Researcher: The surface the nanobody covers on the target, a PAAR domain-containing protein from Pseudomonas, is mixed: helix on one side, strand on the other, loops between, with greasy patches beside acidic ones. These are the starting sequences, numbered straight along each chain.
Target: MNAPPLPLYTNEVSPEFLCRLDDSPFTEEQLAGFDNEVMAIIHLQQAYTEEHRPYAIYRVATEGSQTRYGGVIQQAAAPLVFTLDNGQKVTAAQKGDYVVYADGGTAQIITGAGEGDNDLALVGSRLCNGDEIINTLQGSYLLVAREGVSMAEDFLPSIEGAETNE
Starting nanobody: EVQLVESGGGLVQPGGSLRLSCAASGFLLSNFDMSWVRQAPGKGLEWVSYISDDGSTINYADSVKGRFTISRDNSKNTLYLQMNSLRAEDTASYYCARLRGRFDAPPVWGQGTLVTVSS

The two are predicted to dock like this:
């Protein structure tokens, strides 16, 4: 029995999606009820997001993520598990996890969100063979790139000649 | 499933201490900024404390400075609020909230834990 295919998520998103990332989680009635201290913090957060608007996102890769050369993450080891809409549980991937190809070959994930972010693998993470993760089974856990805000040095670092460190 | 579960509330006399815990599941605390907020009976939400995703920035509302300490243990995926020198005006339901940090995800806050400070 074939279940419907699970959605596959990429980092390609509409400008509307990017705009909505900074939507207030509070209704206008809740906002009207906050005291001045809370409102001052909310206004500082609004000023920050207006100065540093999102321009890209990077979703966390999981078991079931596919790569450009046709590999799949079959087992993943990050300390984070997602429950998908169909009840299936998939583990987040991290740097050091393996991608498996149809011929049984493997390649190791060698870039991710950075050590300060648990080396989580992302859509866009590179593999040691030059391959790249292109999608994921979960859509909502994502890293946001913002105008004027530097990413960590080890966030998806450039890897010229992925196999050059002999 | 994404959840925040607060615990540690209860009845305490003025001048006493309590430690609140906020156990997170379904996400990594180290990816997000976190906050404590509270709501006294009949009042709106009041911000209490904030800690950044890497722990480098910590802020407190003026009403609790010097008495409350926010902290977290990423290995236990748990946020804490140590409350000392409690006063009657600290009586409230206390909630932890996940805020945007370097990562974003849909908003989450817990069900709250009640702190009652009564002489």
């Amino acid at each position: 029995m074939n279940a419907p295919p699970l959605p596959l998520y990429t980092n390609e998103v509409s400008p509307e999606f990017l705009c909505r990332l900074d939507d207030s989680p509070f209704t206008e009635e809740q906002l009207a009820g906050f005291d001045n201290e809370v409102m001052a913090i909310i206004h500082l957060q609004q000023a920050y997001t207006e100065e540093h608007r999102p321009y890209a996102i990077y979703r966390v890769a999981t078991e079931g993520s596919q790569t450009r050369y046709g590999g799949v993450i079959q087992q993943a080891a990050a300390p984070l598990v997602f429950t998908l809409d169909n009840g299936q549980k998939v583990t987040a991937a991290q740097k050091g996890d393996y991608v498996v190809y149809a011929d049984g070959g493997t390649a190791q994930i060698i870039t991710g969100a950075g050590e300060g972010d648990n080396d989580l693998a992302l859509v866009g993470s590179r593999l040691c063979n030059g391959d790249e993760i292109i999608n994921t089974l979960q859509g909502s856990y994502l890293l946001v790139a913002r105008e004027g805000v530097s990413m960590a040095e080890d966030f998806l670092p450039s890897i010229e000649g992925a196999e050059t460190n002999e | 499933e994404v959840q925040l579960v607060e615990s540690g509330g209860g009845l305490v006399q003025p001048g006493g201490s309590l430690r609140l815990s906020c156990a997170a599941s379904g996400f990594l605390l180290s990816n997000f900024d976190m906050s404590w907020v509270r709501q006294a009976p009949g009042k709106g939400l009041e911000w209490v404390s904030y800690i950044s995703d890497d722990g480098s920035t910590i802020n407190y509302a003026d009403s609790v400075k010097g008495r409350f300490t926010i902290s977290r243990d990423n290995s236990k995926n748990t946020l804490y609020l140590q409350m000392n020198s409690l006063r009657a005006e600290d009586t409230a339901s206390y909630y932890c909230a996940r805020l945007r940090g370097r990562f974003d995800a849909p908003p989450v806050w817990g069900q709250g834990t009640l702190v009652t400070v009564s002489s």
What holds the two together?

Modeller: Every structure and binding effect we discuss is a model's prediction, not a laboratory finding. In the starting model, the binder's first loop (CDR1) lies against target Tyr141, Pro79, Leu80, Asn118 and Leu120. Its third loop (CDR3) runs along the target strand around Leu142 and Val144, where binder Phe103 packs among hydrophobic residues and binder Arg102 forms a salt bridge with target Asp117. Framework residues sit near the target's helix.

Researcher: The first step pairs F32M in CDR1 with R100E in CDR3. How do these mutations alter the interaction?

Modeller: It is predicted to be greatly diminished, so the start remains the running best. Phe32 packed on target Tyr141. Arg100 hydrogen-bonded through its side chain to the backbone of target Leu21 and Asp23, and packed on Asp22. The variant has no reliable modelled pose, so its new contacts are unknown. Placing an acid near Asp22 may be part of the trouble, but the two mutations can't be separated.

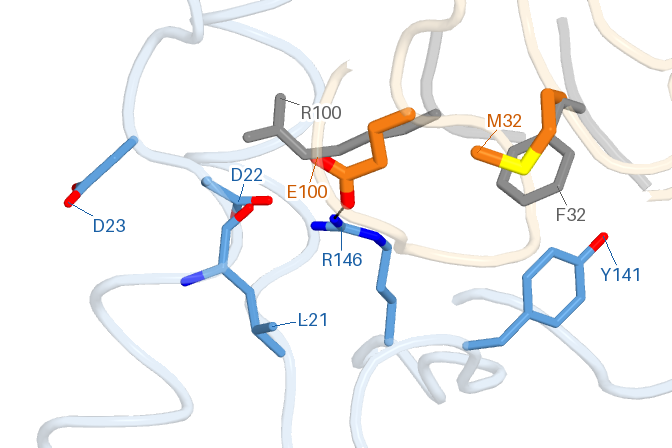
Close-up of F32M and R100E, with the old side chains gray, the new ones orange and target residues Leu21, Asp22, Asp23, Tyr141 and Arg146 blue. Only one of the repeated predictions is pictured each time, with dashes for its possible hydrogen bonds; only those that persist from model to model count as bonds in the text.

Researcher: Next, from the same start, come F27R in CDR1 and P107V in CDR3. How does this variant bind compared with the running best?

Modeller: Far more weakly, by prediction, and it is dropped. Phe27 packed on target Tyr141 and Pro107 on target Pro25. Again the model can't place the variant dependably. A charged arginine is probably a poor stand-in for a greasy ring against Tyr141, though P107V may share the blame.

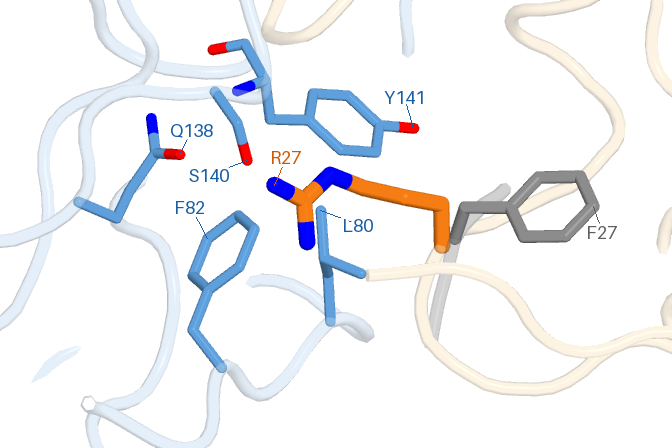
Close-up of F27R, laid onto the earlier design's pose, near target Leu80, Phe82, Gln138, Ser140 and Tyr141.

Researcher: Now F27Y with F103M. Claim: this variant is a better binder than the running best. Agree?

Modeller: Disagree; it is predicted to bind much worse, and the start stands. Phe27 touched Tyr141, while Phe103 packed on target Val60, Asp117, Leu120, Tyr141, Leu142 and Leu143. With no trustworthy pose for the variant, contacts can't say which mutation does the harm.

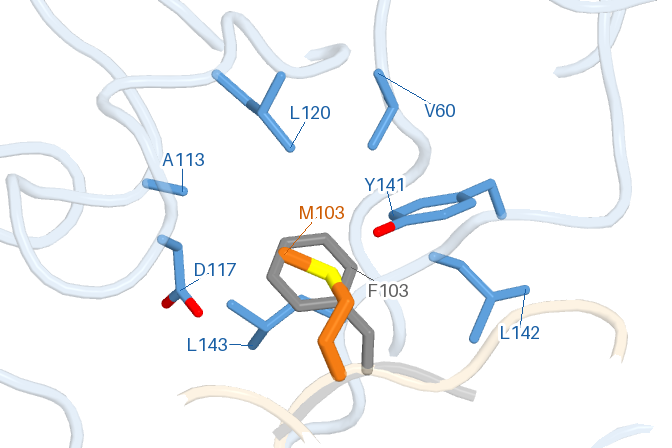
Close-up of F103M near target Val60, Ala113, Asp117, Leu120, Tyr141, Leu142 and Leu143.

Researcher: L28F and N31H both fall in CDR1. Do they undermine what the running best already does well?

Modeller: No, they build on it: predicted binding is better, and both mutations carry forward. Phe28 keeps Leu28's packing on target Pro79, Leu80, Asn118 and Leu120, and its backbone hydrogen bond to Tyr141. Asn31 bonded to Tyr141; His31 bonds to both Asn118 and Tyr141 and also packs on Leu120. Phe103 loses its packing on Val60 and Leu120. The larger, still partly polar histidine plausibly helps, but the gain belongs to the pair.

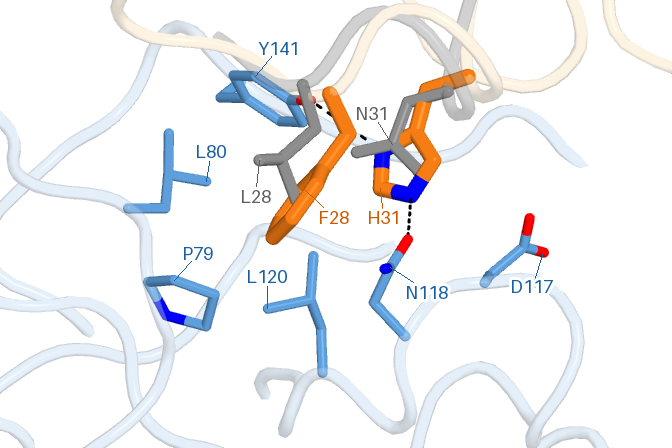
Close-up of L28F and N31H near target Pro79, Leu80, Asp117, Asn118, Leu120 and Tyr141.

Researcher: On that new background, F32I joins F103W. Could they boost the binder's affinity for the target?

Modeller: No, they are expected to reduce it severely, so the running best is unchanged. Trp103 actually gains ground, adding packing on Val60, Ala113, Leu120 and Leu122 and a hydrogen bond to Asp117. Ile32, however, has no steady contact where Phe32 packed on Tyr141. Losing that aromatic ring may outweigh the extra tryptophan contacts.

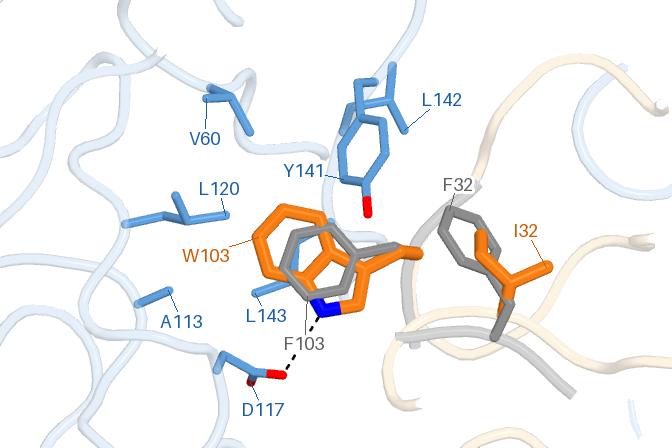
Close-up of F32I and F103W near target Val60, Ala113, Asp117, Leu120, Tyr141, Leu142 and Leu143.

Researcher: Two CDR3 mutations follow, R100V and D104S. What do they do to the interaction?

Modeller: They enhance it, according to the prediction, and both are kept. Val100 only grazes Leu21, Asp22 and Arg146, giving up the arginine's hydrogen bonds to the backbone of Leu21 and Asp23. Ser104 preserves the backbone-to-backbone hydrogen bond with Leu142 and the packing there, and neighbouring Ala105 now packs on Tyr141. One likely benefit is removing a positive charge close to target Arg146, though the share owed to D104S is unknown.

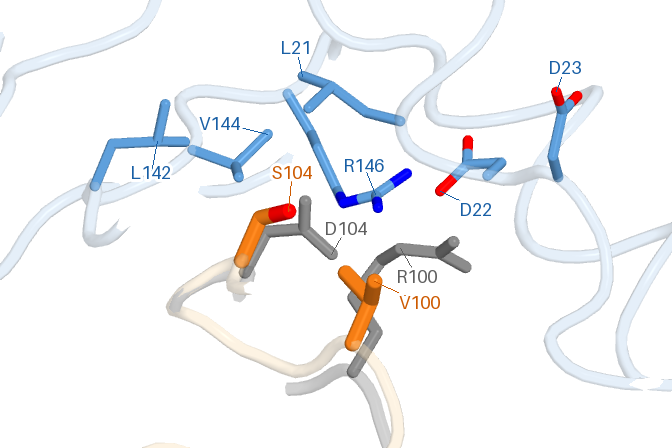
Close-up of R100V and D104S near target Leu21, Asp22, Asp23, Leu142, Val144 and Arg146.

Researcher: Y50L sits in the second loop (CDR2), and P107M in CDR3. How does this variant bind relative to the running best?

Modeller: About equally, in the model's estimate, so nothing is carried forward. Tyr50 packed on target Gln45, which Leu50 hardly reaches. Met107 still packs on Pro25, as Pro107 did. The Gln45 contact seems to matter little, unless the two mutations offset each other.

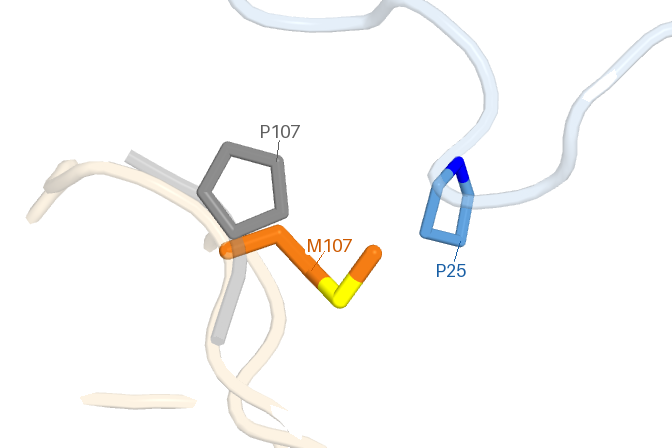
Close-up of P107M near target Pro25.

Researcher: F28N and S30L return to CDR1. Claim: this is a better binder than the running best. Agree or disagree?

Modeller: Disagree; it is predicted to be worse, and it is set aside. Asn28 keeps the backbone hydrogen bond to Tyr141 and gains one to Asn118, but loses Phe28's packing on Pro79, Leu80, Asn118 and Leu120. Leu30 makes only slight contact with Gly116, Asp117 and Asn118. A small polar side chain probably can't replace the greasy cover, even with His31, Arg102 and Phe103 each picking up a contact.

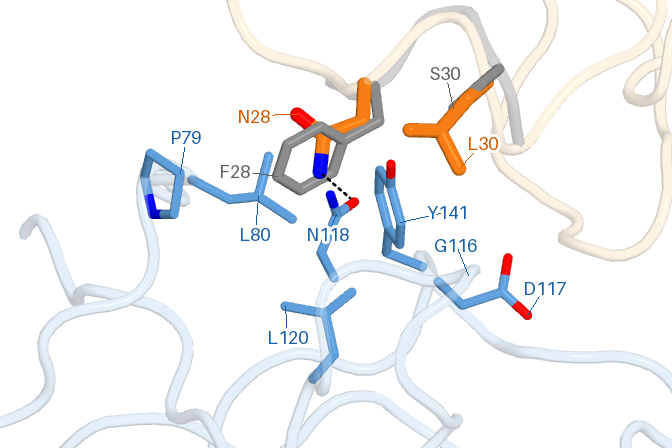
Close-up of F28N and S30L near target Pro79, Leu80, Gly116, Asp117, Asn118, Leu120 and Tyr141.

Researcher: What about F28W with F32A? Does the pair undermine the running best's strengths?

Modeller: Yes, badly, by prediction, and the running best holds. Trp28 packs on the same four residues but loses the backbone hydrogen bond to Tyr141. Ala32 has no steady contact with the target. Alanine is likely too small to replace Phe32 against Tyr141, and new Phe103 packing on Val60 and Leu120 doesn't rescue the design.

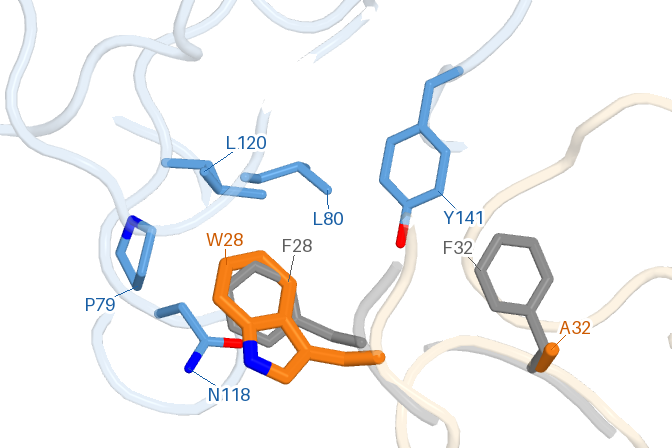
Close-up of F28W and F32A near target Pro79, Leu80, Asn118, Leu120 and Tyr141.

Researcher: H31N restores the starting residue in CDR1, and S104N changes CDR3. Could they strengthen binding?

Modeller: No, a large loss is predicted, and neither is adopted. Asn31 keeps a hydrogen bond to Tyr141 but loses the one to Asn118 and the packing on Tyr141. Asn104 keeps the backbone pairing with Leu142 and adds a side-chain hydrogen bond to the backbone of Leu21. The loss of histidine's ring may count for more than that gain, though the contacts don't fully account for so large a drop.

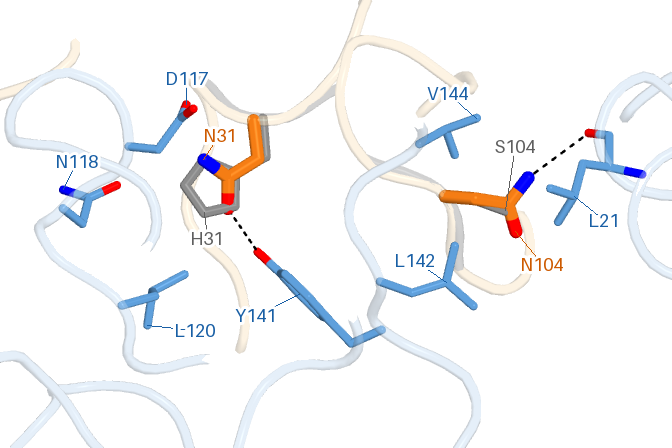
Close-up of H31N and S104N near target Leu21, Asp117, Asn118, Leu120, Tyr141, Leu142 and Val144.

Researcher: F32L is paired with Y50H. How is the interaction altered?

Modeller: It is much diminished in the prediction, leaving the running best in place. Leu32 makes only marginal contact with Tyr141, while His50 exchanges packing on Gln45 for a hydrogen bond to it. Since Y50L came through in a neutral pair, the lost aromatic ring at 32 is the likelier culprit, but that isn't proven.

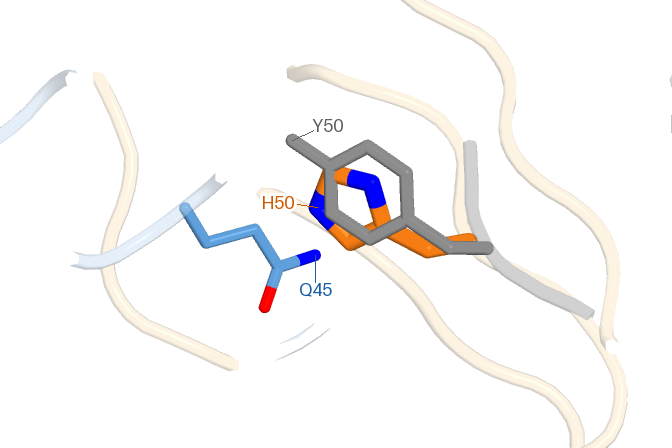
Close-up of Y50H near target Gln45.

Researcher: H31Y comes with S104D, which restores the starting acid at 104. How does this variant compare?

Modeller: It is predicted to bind far more weakly, so it goes no further. His31 bonded to Asn118 and Tyr141, and Ser104 paired with Leu142 through the backbone. No dependable pose shows what replaces those contacts, so the cause stays open. The start tolerated Asp104, but with different neighbours.

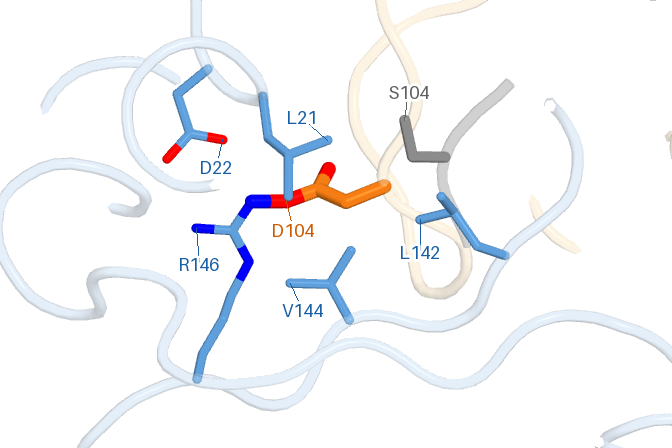
Close-up of S104D near target Leu21, Asp22, Leu142, Val144 and Arg146.

Researcher: H31N again, this time with F103I. Is the claim that it beats the running best sound?

Modeller: No; much worse binding is predicted, and the running best stays. At stake are His31's hydrogen bonds and Phe103's packing on Asp117, Tyr141, Leu142 and Leu143. The variant's pose is too uncertain to read. Both mutations remove a ring, which may hurt, but their effects can't be divided.

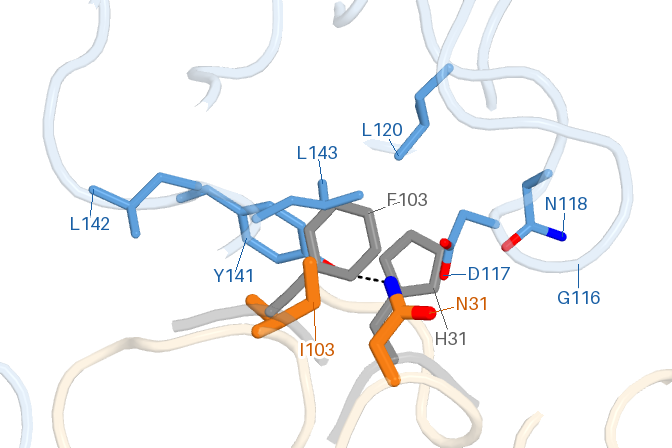
Close-up of H31N and F103I near target Gly116, Asp117, Asn118, Leu120, Tyr141, Leu142 and Leu143.

Researcher: H31F and F103W keep both positions aromatic. Do they undermine the running best?

Modeller: Yes, strongly, in the model's view, and they are discarded. Phenylalanine can't make the side-chain hydrogen bonds His31 made to Asn118 and Tyr141, which is a plausible cost. The model settles on no clear pose, so Trp103's part is unknown.

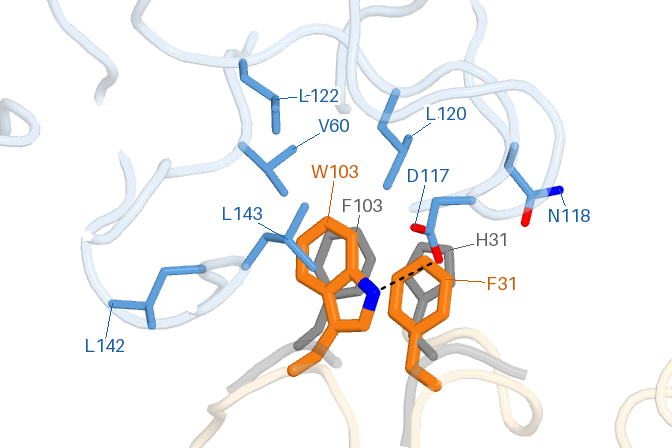
Close-up of H31F and F103W near target Val60, Asp117, Asn118, Leu120, Leu122, Leu142 and Leu143.

Researcher: H31P with Y50D: could this raise affinity?

Modeller: No, it is expected to fall sharply, and the running best is retained. Pro31 just brushes Asp117, losing histidine's hydrogen bonds and its packing on Tyr141. Asp50 has only faint contact with Ile41 and Gln45. Proline's lack of a polar side chain probably contributes.

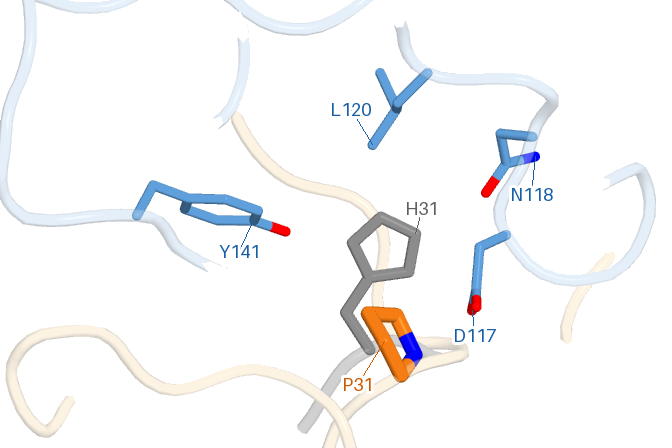
Close-up of H31P near target Asp117, Asn118, Leu120 and Tyr141.

Researcher: F103M returns, now with P107I. What happens to the interaction?

Modeller: It is diminished, by prediction, though less drastically than in many other steps; the running best stands. Met103 still packs on Asp117, Tyr141, Leu142 and Leu143, and Ile107 on Pro25. The listed contacts don't explain the decline.

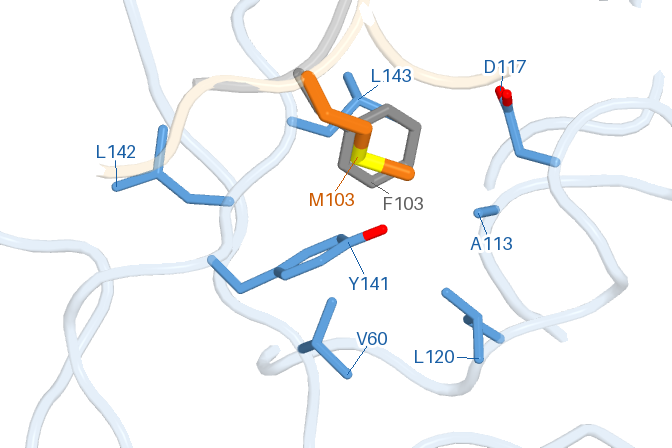
Close-up of F103M near target Val60, Ala113, Asp117, Leu120, Tyr141, Leu142 and Leu143.

Researcher: And H31S with F103W, set against the running best?

Modeller: It is predicted to bind far more weakly, and is not kept. Ser31 scarcely meets Tyr141. Trp103 packs more widely and hydrogen-bonds to Asp117, and binder Glu1 gains a salt bridge with target Lys89. Those additions apparently don't compensate, perhaps because serine is too small to do histidine's work.

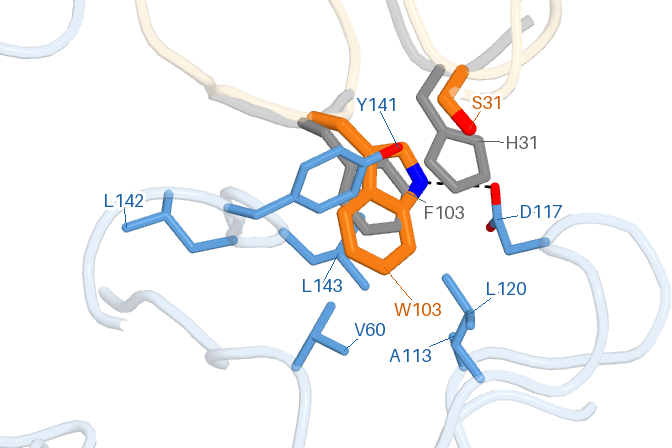
Close-up of H31S and F103W near target Val60, Ala113, Asp117, Leu120, Tyr141, Leu142 and Leu143.

Researcher: Which design is the overall best, then?

Modeller: The one carrying L28F, N31H, R100V and D104S, predicted to bind far better than the start.
Best design: EVQLVESGGGLVQPGGSLRLSCAASGFFLSHFDMSWVRQAPGKGLEWVSYISDDGSTINYADSVKGRFTISRDNSKNTLYLQMNSLRAEDTASYYCARLVGRFSAPPVWGQGTLVTVSS

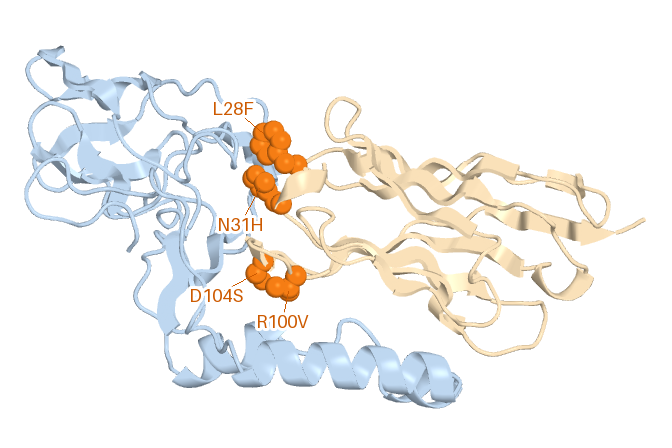
The whole final complex, with the target pale blue, the binder pale orange and the side chains that differ from the start shown as orange spheres.

Researcher: What does this target want from a binder?

Modeller: The predictions favor an aromatic CDR1 around target Tyr141. Keep phenylalanine at 32: Met, Ile, Ala and Leu all came with large losses, though always beside another mutation. Phe27 also looks worth keeping, on thinner evidence. At 28, favor a large hydrophobic side chain over the target's Pro79, Leu80 and Leu120 rather than a small polar one. At 31, histidine combines a ring with hydrogen bonding; Asn, Tyr, Phe, Pro and Ser all appeared in much weaker variants, again never alone.

In CDR3, phenylalanine at 103 suits the hydrophobic strand, and wider tryptophan contact never brought a gain. Arg102 pairs with Asp117 and was never varied, so keeping it is sensible but untested. Small, uncharged Val100 and Ser104 are favored together; avoid an acid at 100, near Asp22. Positions 50 and 107 seem more forgiving, since Y50L with P107M held level. Above all, don't judge a mutation by added contacts alone: several variants gained some and were still predicted to bind worse.